User: The target is a sigma factor from Eubacteriales.

Target sequence: MGYSQSALVEGIKNKDVLAYEYMINKYTKTIYCLAYNILCQSLNREDIEECVSDVFLDAWVKINDFDQEKGNFRTWLLILTKCKALIYKRKKVLQMLLLSKD

Starting nanobody, numbered sequentially along the chain: EVQLVESGGGLVQPGGSLRLSCAASGRTSSTYAMGWYRQAPGKGRELVAGILARNDAAGYADSVKGRFTISRDNAKNTLYLQMNSLRPEDTAVYYCAFAVRLPYGGGFRVITYWGQGTLVTVSS

This is the structural model for those sequences.
């Protein structure tokens, strides 16, 4: 059985493990594809999967920032994904610059 | 492939305390989230508390906030529920749940494993 957007958001607000499981299973492929497109030249698969995991954590922490009346939950997750992936990319670039000074 | 065994249930007077344990075995290294649910006779299963494995962020049903505490010992693969100030309406079978990451084609999916439950009875 699927969740409506409102039921899913409410479950995430209540820290319902089943709502969290549904969110991850529904959106991981979409989020992974975006993160991969941003990170594939910089990071390996394991690091990209960690980025995806952080996106879902961000969704749990920031769920009260999501306005259901003005936005689509999938789009909100993609915004979180882009922001997180750019953070990961910036960290990798800095790490590489520090190593090259040796 | 994950096996969960709850323990610690029993009969307790109103106002009393119990500590539930959930021992996990099998492929638990990829667990994302864990939780406790309960089911009273004639009612549906409801969330009691959940915890994320990555940072131990926890959430609680409004009916148990301030009285129950979810925690875990990652080294022992054990999830706990400390239940204080118990009330007759807390009477239920309590189930632990682990949401576990599994490989799936070119990525992964999450499946929830459940224990068999432990009975908690709060009665005078």
């Amino acid at each position: 059985m699927g969740y409506s957007q409102s039921a899913l958001v409410e479950g995430i607000k209540n820290k319902d493990v089943l709502a969290y499981e549904y969110m991850i299973n529904k959106y991981t492929k979409t989020i992974y594809c975006l993160a991969y497109n941003i990170l594939c030249q910089s990071l390996n698969r394991e690091d990209i999967e960690e980025c995806v995991s952080d996106v879902f954590l961000d969704a749990w922490v920031k769920i009260n920032d999501f306005d259901q009346e003005k936005g689509n939950f999938r789009t909100w997750l993609l915004i979180l994904t882009k922001c997180k992936a750019l953070i990961y990319k910036r960290k990798k670039v800095l790490q590489m610059l520090l190593l090259s000074k040796d | 492939e994950v096996q969960l065994v709850e323990s610690g249930g029993g009969l307790v007077q109103p106002g009393g305390s119990l500590r539930l344990s959930c021992a996990a075995s099998g492929r638990t290294s990829s667990t994302y989230a864990m939780g406790w649910y309960r089911q009273a006779p004639g009612k549906g299963r409801e969330l009691v508390a959940g915890i994320l494995a990555r940072n131990d962020a926890a959430g609680y049903a409004d009916s148990v906030k301030g009285r129950f505490t979810i925690s875990r010992d990652n080294a022992k693969n054990t999830l706990y529920l400390q239940m204080n100030s118990l009330r007759p309406e807390d009477t239920a079978v309590y189930y632990c749940a682990f949401a576990v990451r599994l490989p799936y084609g070119g990525g992964f999916r999450v499946i929830t494993y459940w224990g068999q439950g432990t009975l908690v009875t709060v009665s005078s």

All structures and binding effects here are computed predictions, not experimental measurements.

Identify the impact of the binder swap L102R on binding strength.

Reply: L102, in CDR3, makes no lasting target contact. Predicted binding strength is essentially unaffected. Arginine finds no partner either, so the starting design remains the parent.

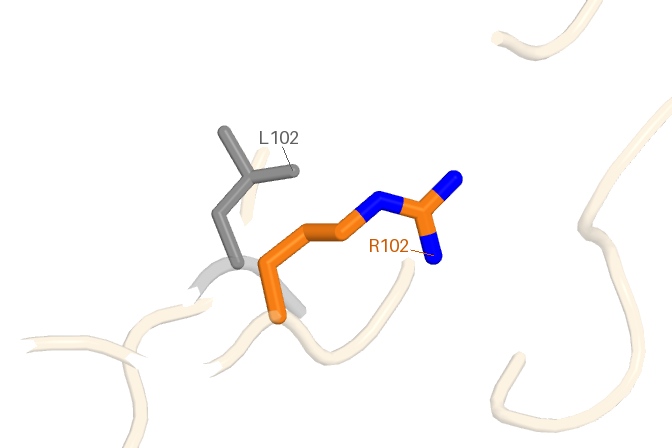
L102R, with the old side chain gray and the new one orange; target residues, blue in other close-ups, are too distant to draw. Here and below, any dashes link polar atoms that lie close in one sampled model; the text counts only contacts that most of the models share.

User: How would M34I with T112Y change engagement?

Reply: M34 in CDR1 grazes target V17, while T112 in CDR3 rests on target L18 and hydrogen-bonds to E21 through backbone and side chain. The pair greatly weakens predicted engagement and is dropped. No reliable pose emerges. Tyrosine may be too bulky beside target E21, but neither swap is isolated.

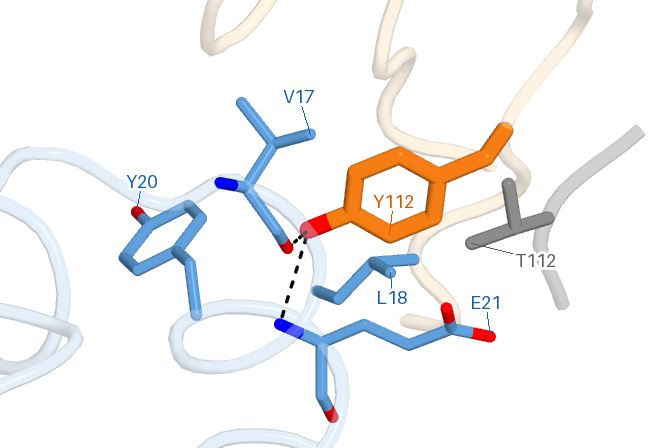
T112Y beside target V17, L18, Y20 and E21.

User: After A57S, does binding go down?

Reply: A57, in CDR2, has no stable contact. Predicted binding stays level, and the parent stands. Serine only brushes target K15, probably too lightly to matter.

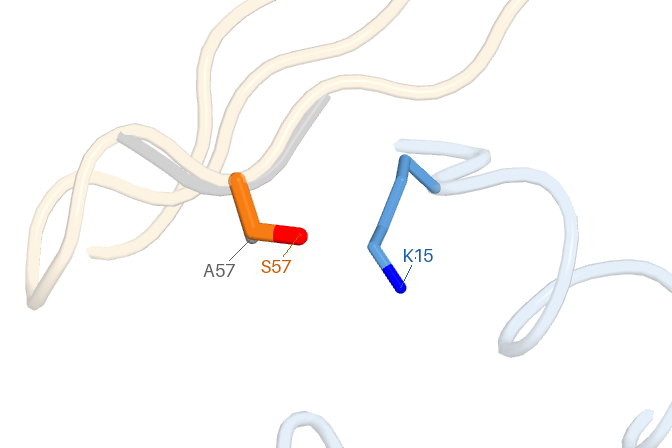
A57S near target K15, with the old binder overlaid on the new pose.

User: Does the R101L mutant hold on more tightly?

Reply: R101, in CDR3, just reaches target E49. The modelled grip stays similar, so arginine remains. Leucine meets target I24, and binder F108 gains a backbone hydrogen bond to target T28. Losses may offset this: binder Y37 and T112 shed packing, and T112 loses its backbone bond to target E21.

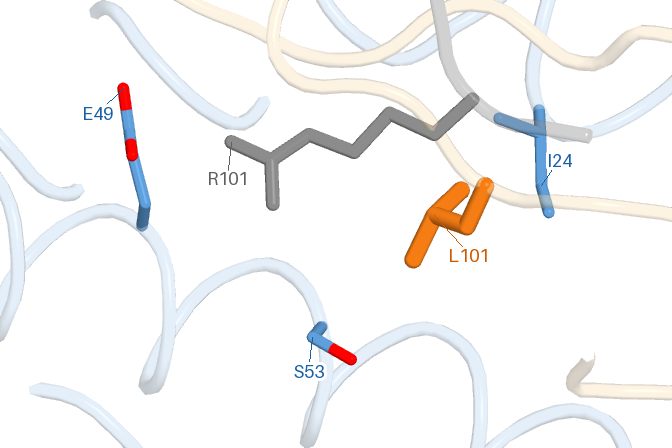
R101L with target I24, E49 and S53.

User: What is the impact of V110Q on binding strength?

Reply: V110, in CDR3, sits against target E21 and I24, its backbone hydrogen-bonded to N25. Predicted strength decreases, so valine stays. The pose is uncertain, but a longer, polar side chain may fit poorly against this helix.

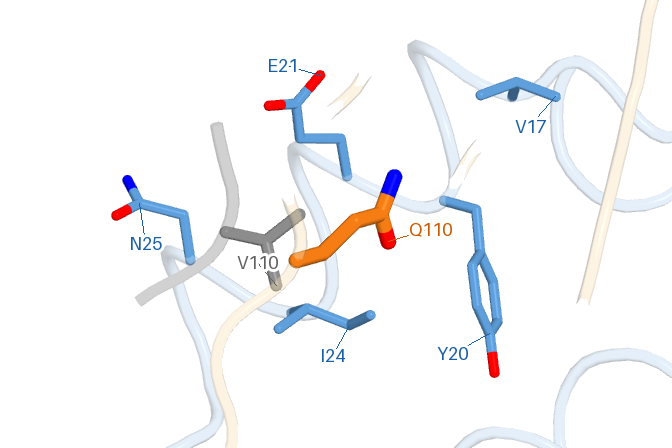
V110Q with target residues including E21, I24 and N25.

User: How would V110W change engagement?

Reply: This replaces the same valine against target E21 and I24. It weakens predicted engagement and is set aside. No dependable pose results. Since both polar glutamine and aromatic tryptophan do worse, size is the likelier problem.

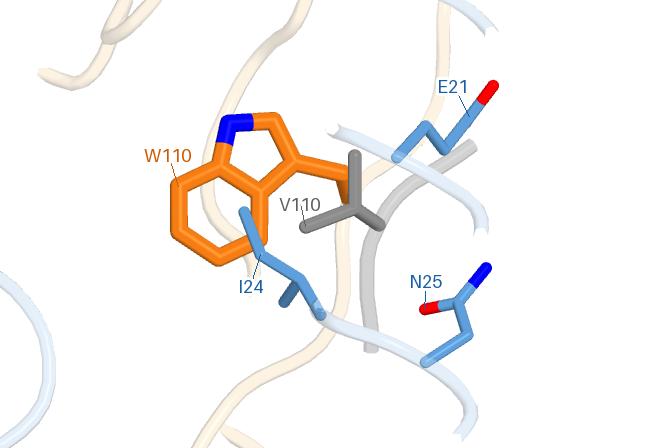
V110W beside target E21, I24 and N25.

User: After L52K and R54L together, does binding go down?

Reply: In CDR2, L52 leans on target W60, and R54 forms salt bridges with target E50 and D54. Predicted binding falls steeply, and the parent stands. Without a trustworthy pose, the cause is open: a charge beside the tryptophan, the missing salt bridges, or both.

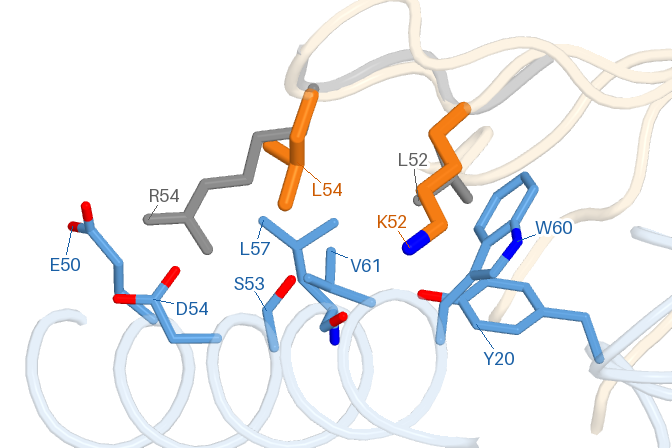
L52K and R54L overlaid on the parent's pose, with target residues including E50, D54 and W60.

User: Does the Y32L mutant grip more tightly?

Reply: Y32, in CDR1, lies against target I24. The predicted grip stays similar, and tyrosine is kept. Leucine only skims that isoleucine, suggesting the ring contributes little in this parent.

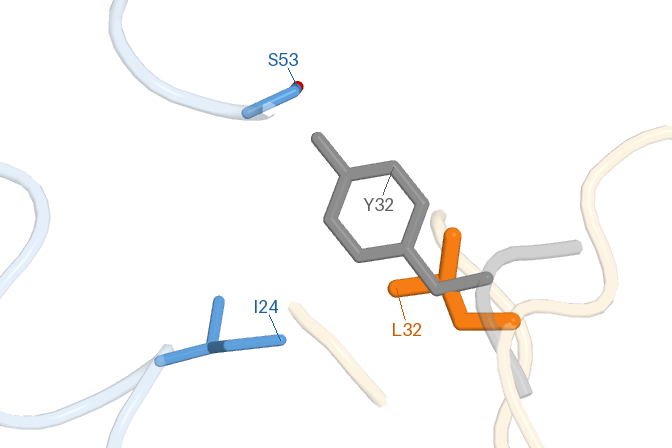
Y32L near target I24 and S53.

User: Identify the impact of S30N with A57S.

Reply: Neither S30 in CDR1 nor A57 in CDR2 consistently touches the target. Computed binding strength is about the same, and neither swap is kept. Asparagine finds no partner and serine again grazes target K15, so both positions seem peripheral.

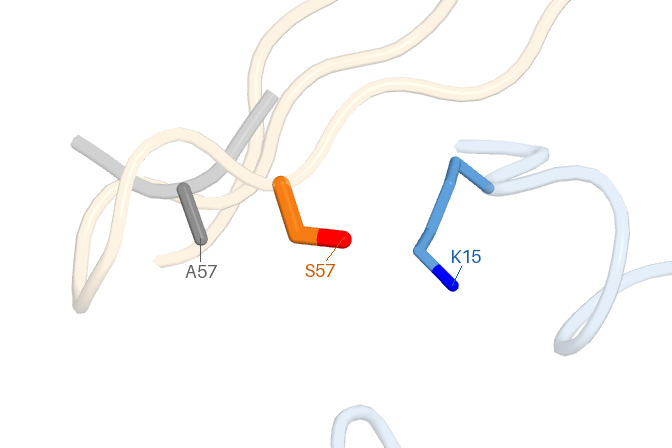
A57S beside target K15.

User: How would L52N alone change engagement?

Reply: L52 is the CDR2 leucine against target W60. The swap greatly weakens predicted engagement and is discarded. No clear pose remains. Small, polar asparagine is probably a poor substitute for a hydrophobic side chain covering tryptophan.

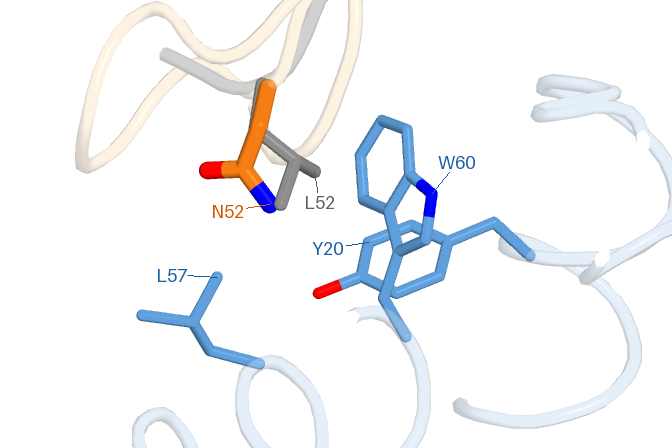
L52N overlaid on the parent's pose, with target Y20, L57 and W60.

User: Does binding drop after V110A?

Reply: V110 contacts target E21 and I24, with a backbone bond to N25. Predicted binding goes up instead, and this mutant becomes the parent. Alanine keeps those contacts. Binder Y32 now reaches target W60 and binder F108 bonds through its backbone to target T28, although binder T112 loses its packing and backbone bond. A smaller side chain may let the loops settle differently.

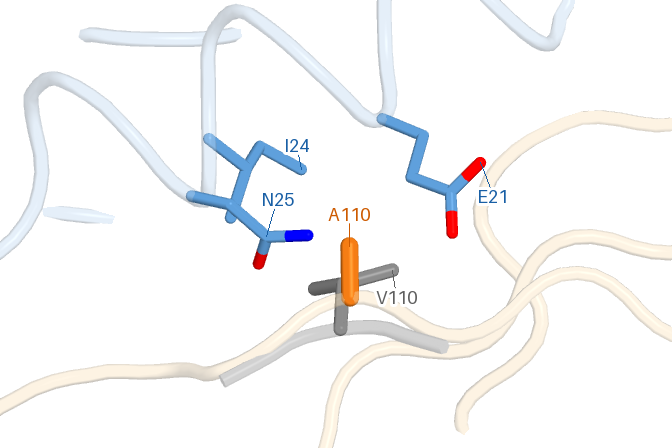
V110A with target E21, I24 and N25.

User: Does adding Y32Q tighten the hold?

Reply: Y32 now touches target Y20, I24 and W60. The modelled grip stays similar, so the parent is unchanged. Glutamine keeps target Y20 and hydrogen-bonds to S53, while binder L52 reaches target L57 and binder T112 recovers its lost contacts. These gains may balance the missing ring.

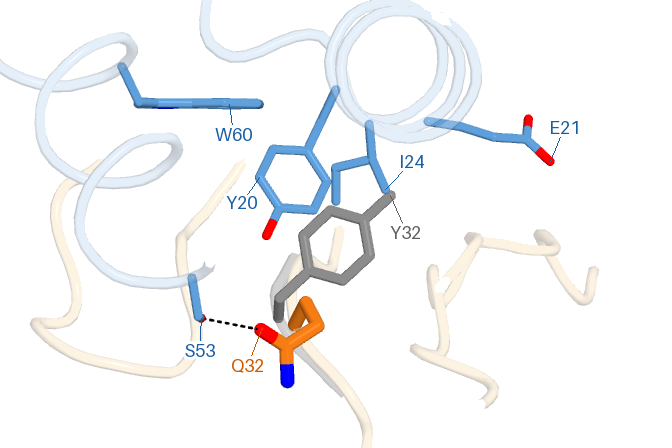
Y32Q with target residues including Y20, I24, S53 and W60.

User: What impact do G50E and F108Y have together?

Reply: G50 in CDR2 brushes target K15. F108 in CDR3 nestles against target E49 and V52, its backbone bonded to T28. Predicted strength decreases sharply, and both swaps are dropped. The pose is unresolved. Glutamate may crowd the space glycine leaves, or the added hydroxyl may be costly to bury.

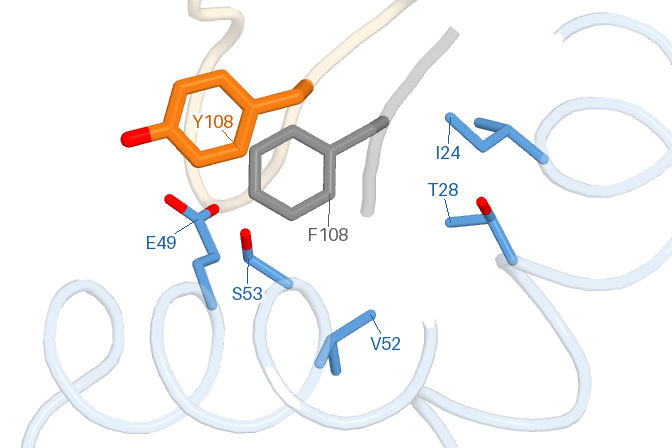
F108Y overlaid on the parent's pose, with target I24, T28, E49, V52 and S53.

User: How would A99L change engagement?

Reply: A99, in CDR3, scarcely reaches target V17. The swap greatly strengthens predicted engagement and joins V110A in the parent. Leucine presses against target Y20 and E21, probably filling space that alanine leaves empty. Binder Y32 trades target Y20 for L57 and a hydrogen bond to S53, and binder L52 gains target V61. Binder F108 loses its backbone bond, and binder A110 eases off target E21.

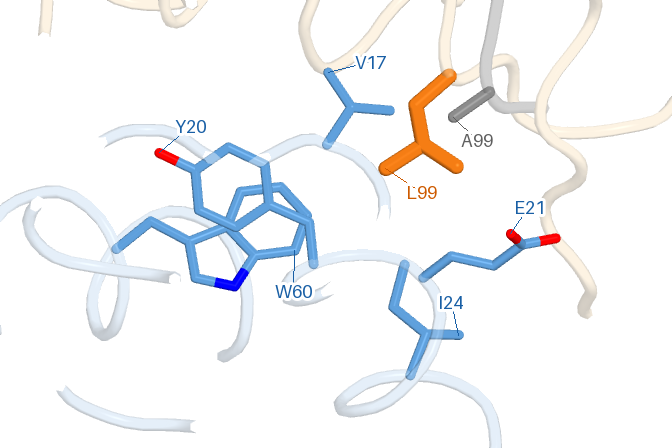
A99L among target V17, Y20, E21, I24 and W60.

User: After R54L with A110V, does binding go down?

Reply: R54 now forms salt bridges with target D54 and D58 and lies along L57 and V61. Binder A110 only skims target E21 and I24. Predicted binding rises instead, and both swaps enter the parent. The restored valine rests on target I24, while leucine lightly touches target L57 and V61. Binder L52 loses target V61, and binder Y104 loses target E49. These contacts do not readily explain the gain, and neither swap can be credited alone, but those salt bridges appear dispensable.

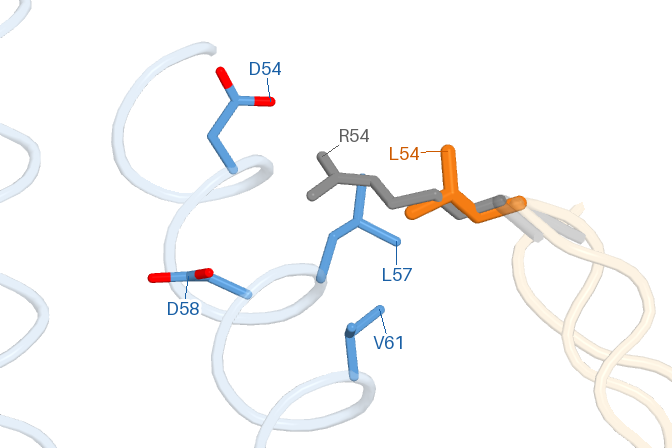
R54L with target D54, L57, D58 and V61.

User: Does the Y104L mutant hold on more tightly?

Reply: Y104, in CDR3, rests on target E46. The predicted grip stays similar, and tyrosine remains. Leucine makes no lasting contact, so that interaction seems to add little.

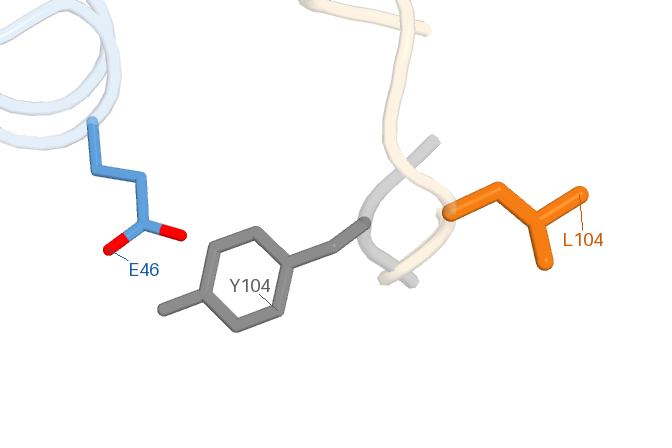
Y104L near target E46.

User: Identify the impact of L99F with V110Y.

Reply: In CDR3, L99 contacts target Y20 and E21, and V110 contacts target I24. Predicted strength decreases greatly, and the parent stands. No reliable pose is found. Two aromatic rings may overcrowd this helix face, consistent with V110W, though phenylalanine's own effect is unknown.

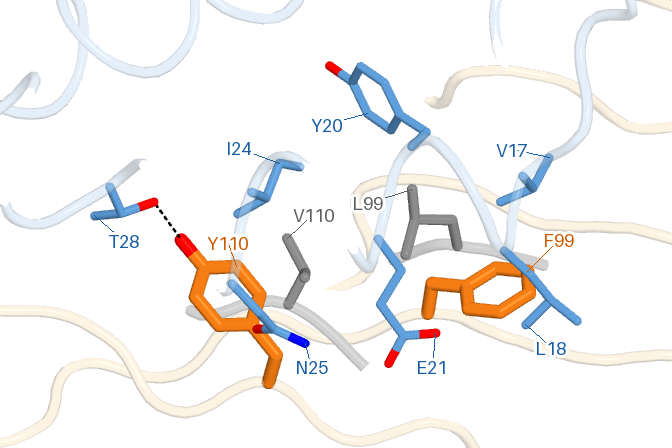
L99F and V110Y with target residues including Y20, E21, I24 and N25.

User: How would R101N change engagement?

Reply: In this parent, R101 forms a salt bridge with target E50. The swap greatly weakens predicted engagement and is dropped. Short, neutral asparagine has no stable contact, although binder V110 regains target E21. Losing the charge pair is the likely cost. R101L may be tolerated in the starting design because R101 has no such bridge there, and binder R54 pairs with target E50 instead.

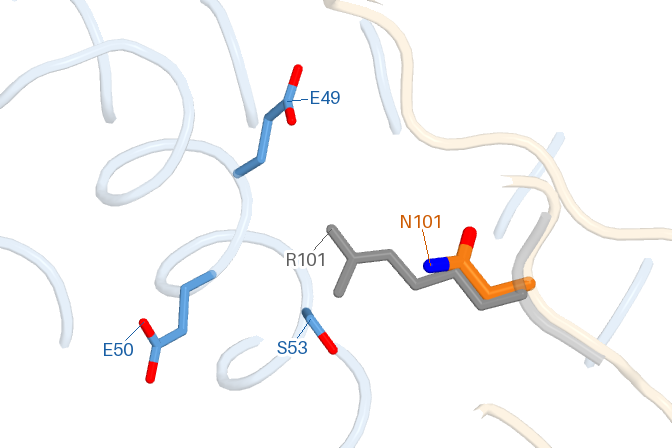
R101N with target E49, E50 and S53.

User: Does binding fall after L52Y with G107A?

Reply: L52 in CDR2 sits against target Y20 and W60, and G107 in CDR3 grazes target E49. Predicted binding falls sharply, so neither swap is kept. Tyrosine touches target Y20, L57 and W60 and hydrogen-bonds to Y20. Alanine presses on the binder's own Y32, which loses its packing against target I24, L57 and W60. Crowding around Y32 may be responsible, but either swap could cause it.

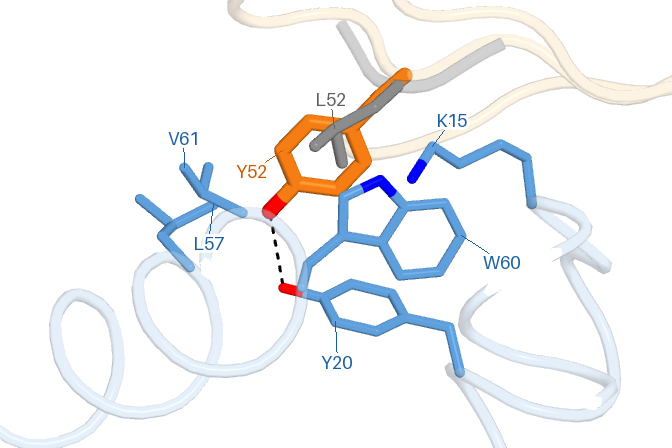
L52Y with target residues including Y20, L57 and W60.

User: Which design is best overall, and what does this target want from a binder?

Reply: The best carries R54L and A99L, with position 110 back to valine, and is predicted to bind far better than the start.

Final sequence: EVQLVESGGGLVQPGGSLRLSCAASGRTSSTYAMGWYRQAPGKGRELVAGILALNDAAGYADSVKGRFTISRDNAKNTLYLQMNSLRPEDTAVYYCAFLVRLPYGGGFRVITYWGQGTLVTVSS

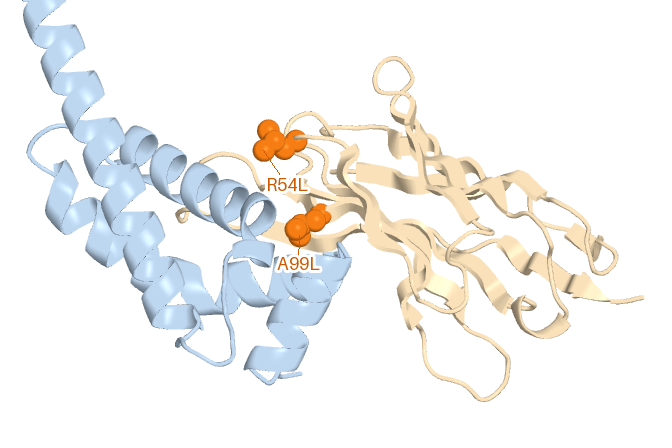
The final complex, with the target pale blue, the binder pale orange and side chains that differ from the start as orange spheres.

The predictions favor hydrophobic coverage of the target's helices, supported by a few polar links. Binder L99 covers target Y20 and E21, and binder L52 covers target Y20 and W60. Leucine is the preferred residue among those tried at both positions. Binder F108 lies among target I24, T28, V52, S53 and F56, while binder Y32 spans target I24, L57 and W60, though it tolerates replacement in earlier parents.

For polar links, the predictions favor arginine at 101 facing target E50, and they retain binder T112 hydrogen-bonded to target E21. Framework residues Y37, L47 and W114 hold the target's D16 to L18 stretch, but no swap tests them.

Binder position 110 does best with a small hydrophobic residue, alanine or valine, and 54 need not be charged. Positions 30, 57, 102 and 104 tolerate the swaps tried. The predictions disfavor long or bulky side chains at 110, asparagine at 52, and removing the charge at 101 once it pairs with target E50. Added bulk at 50, 52, 107, 108 or 112, or beyond leucine at 99, is also suspect, though that evidence comes only from paired swaps.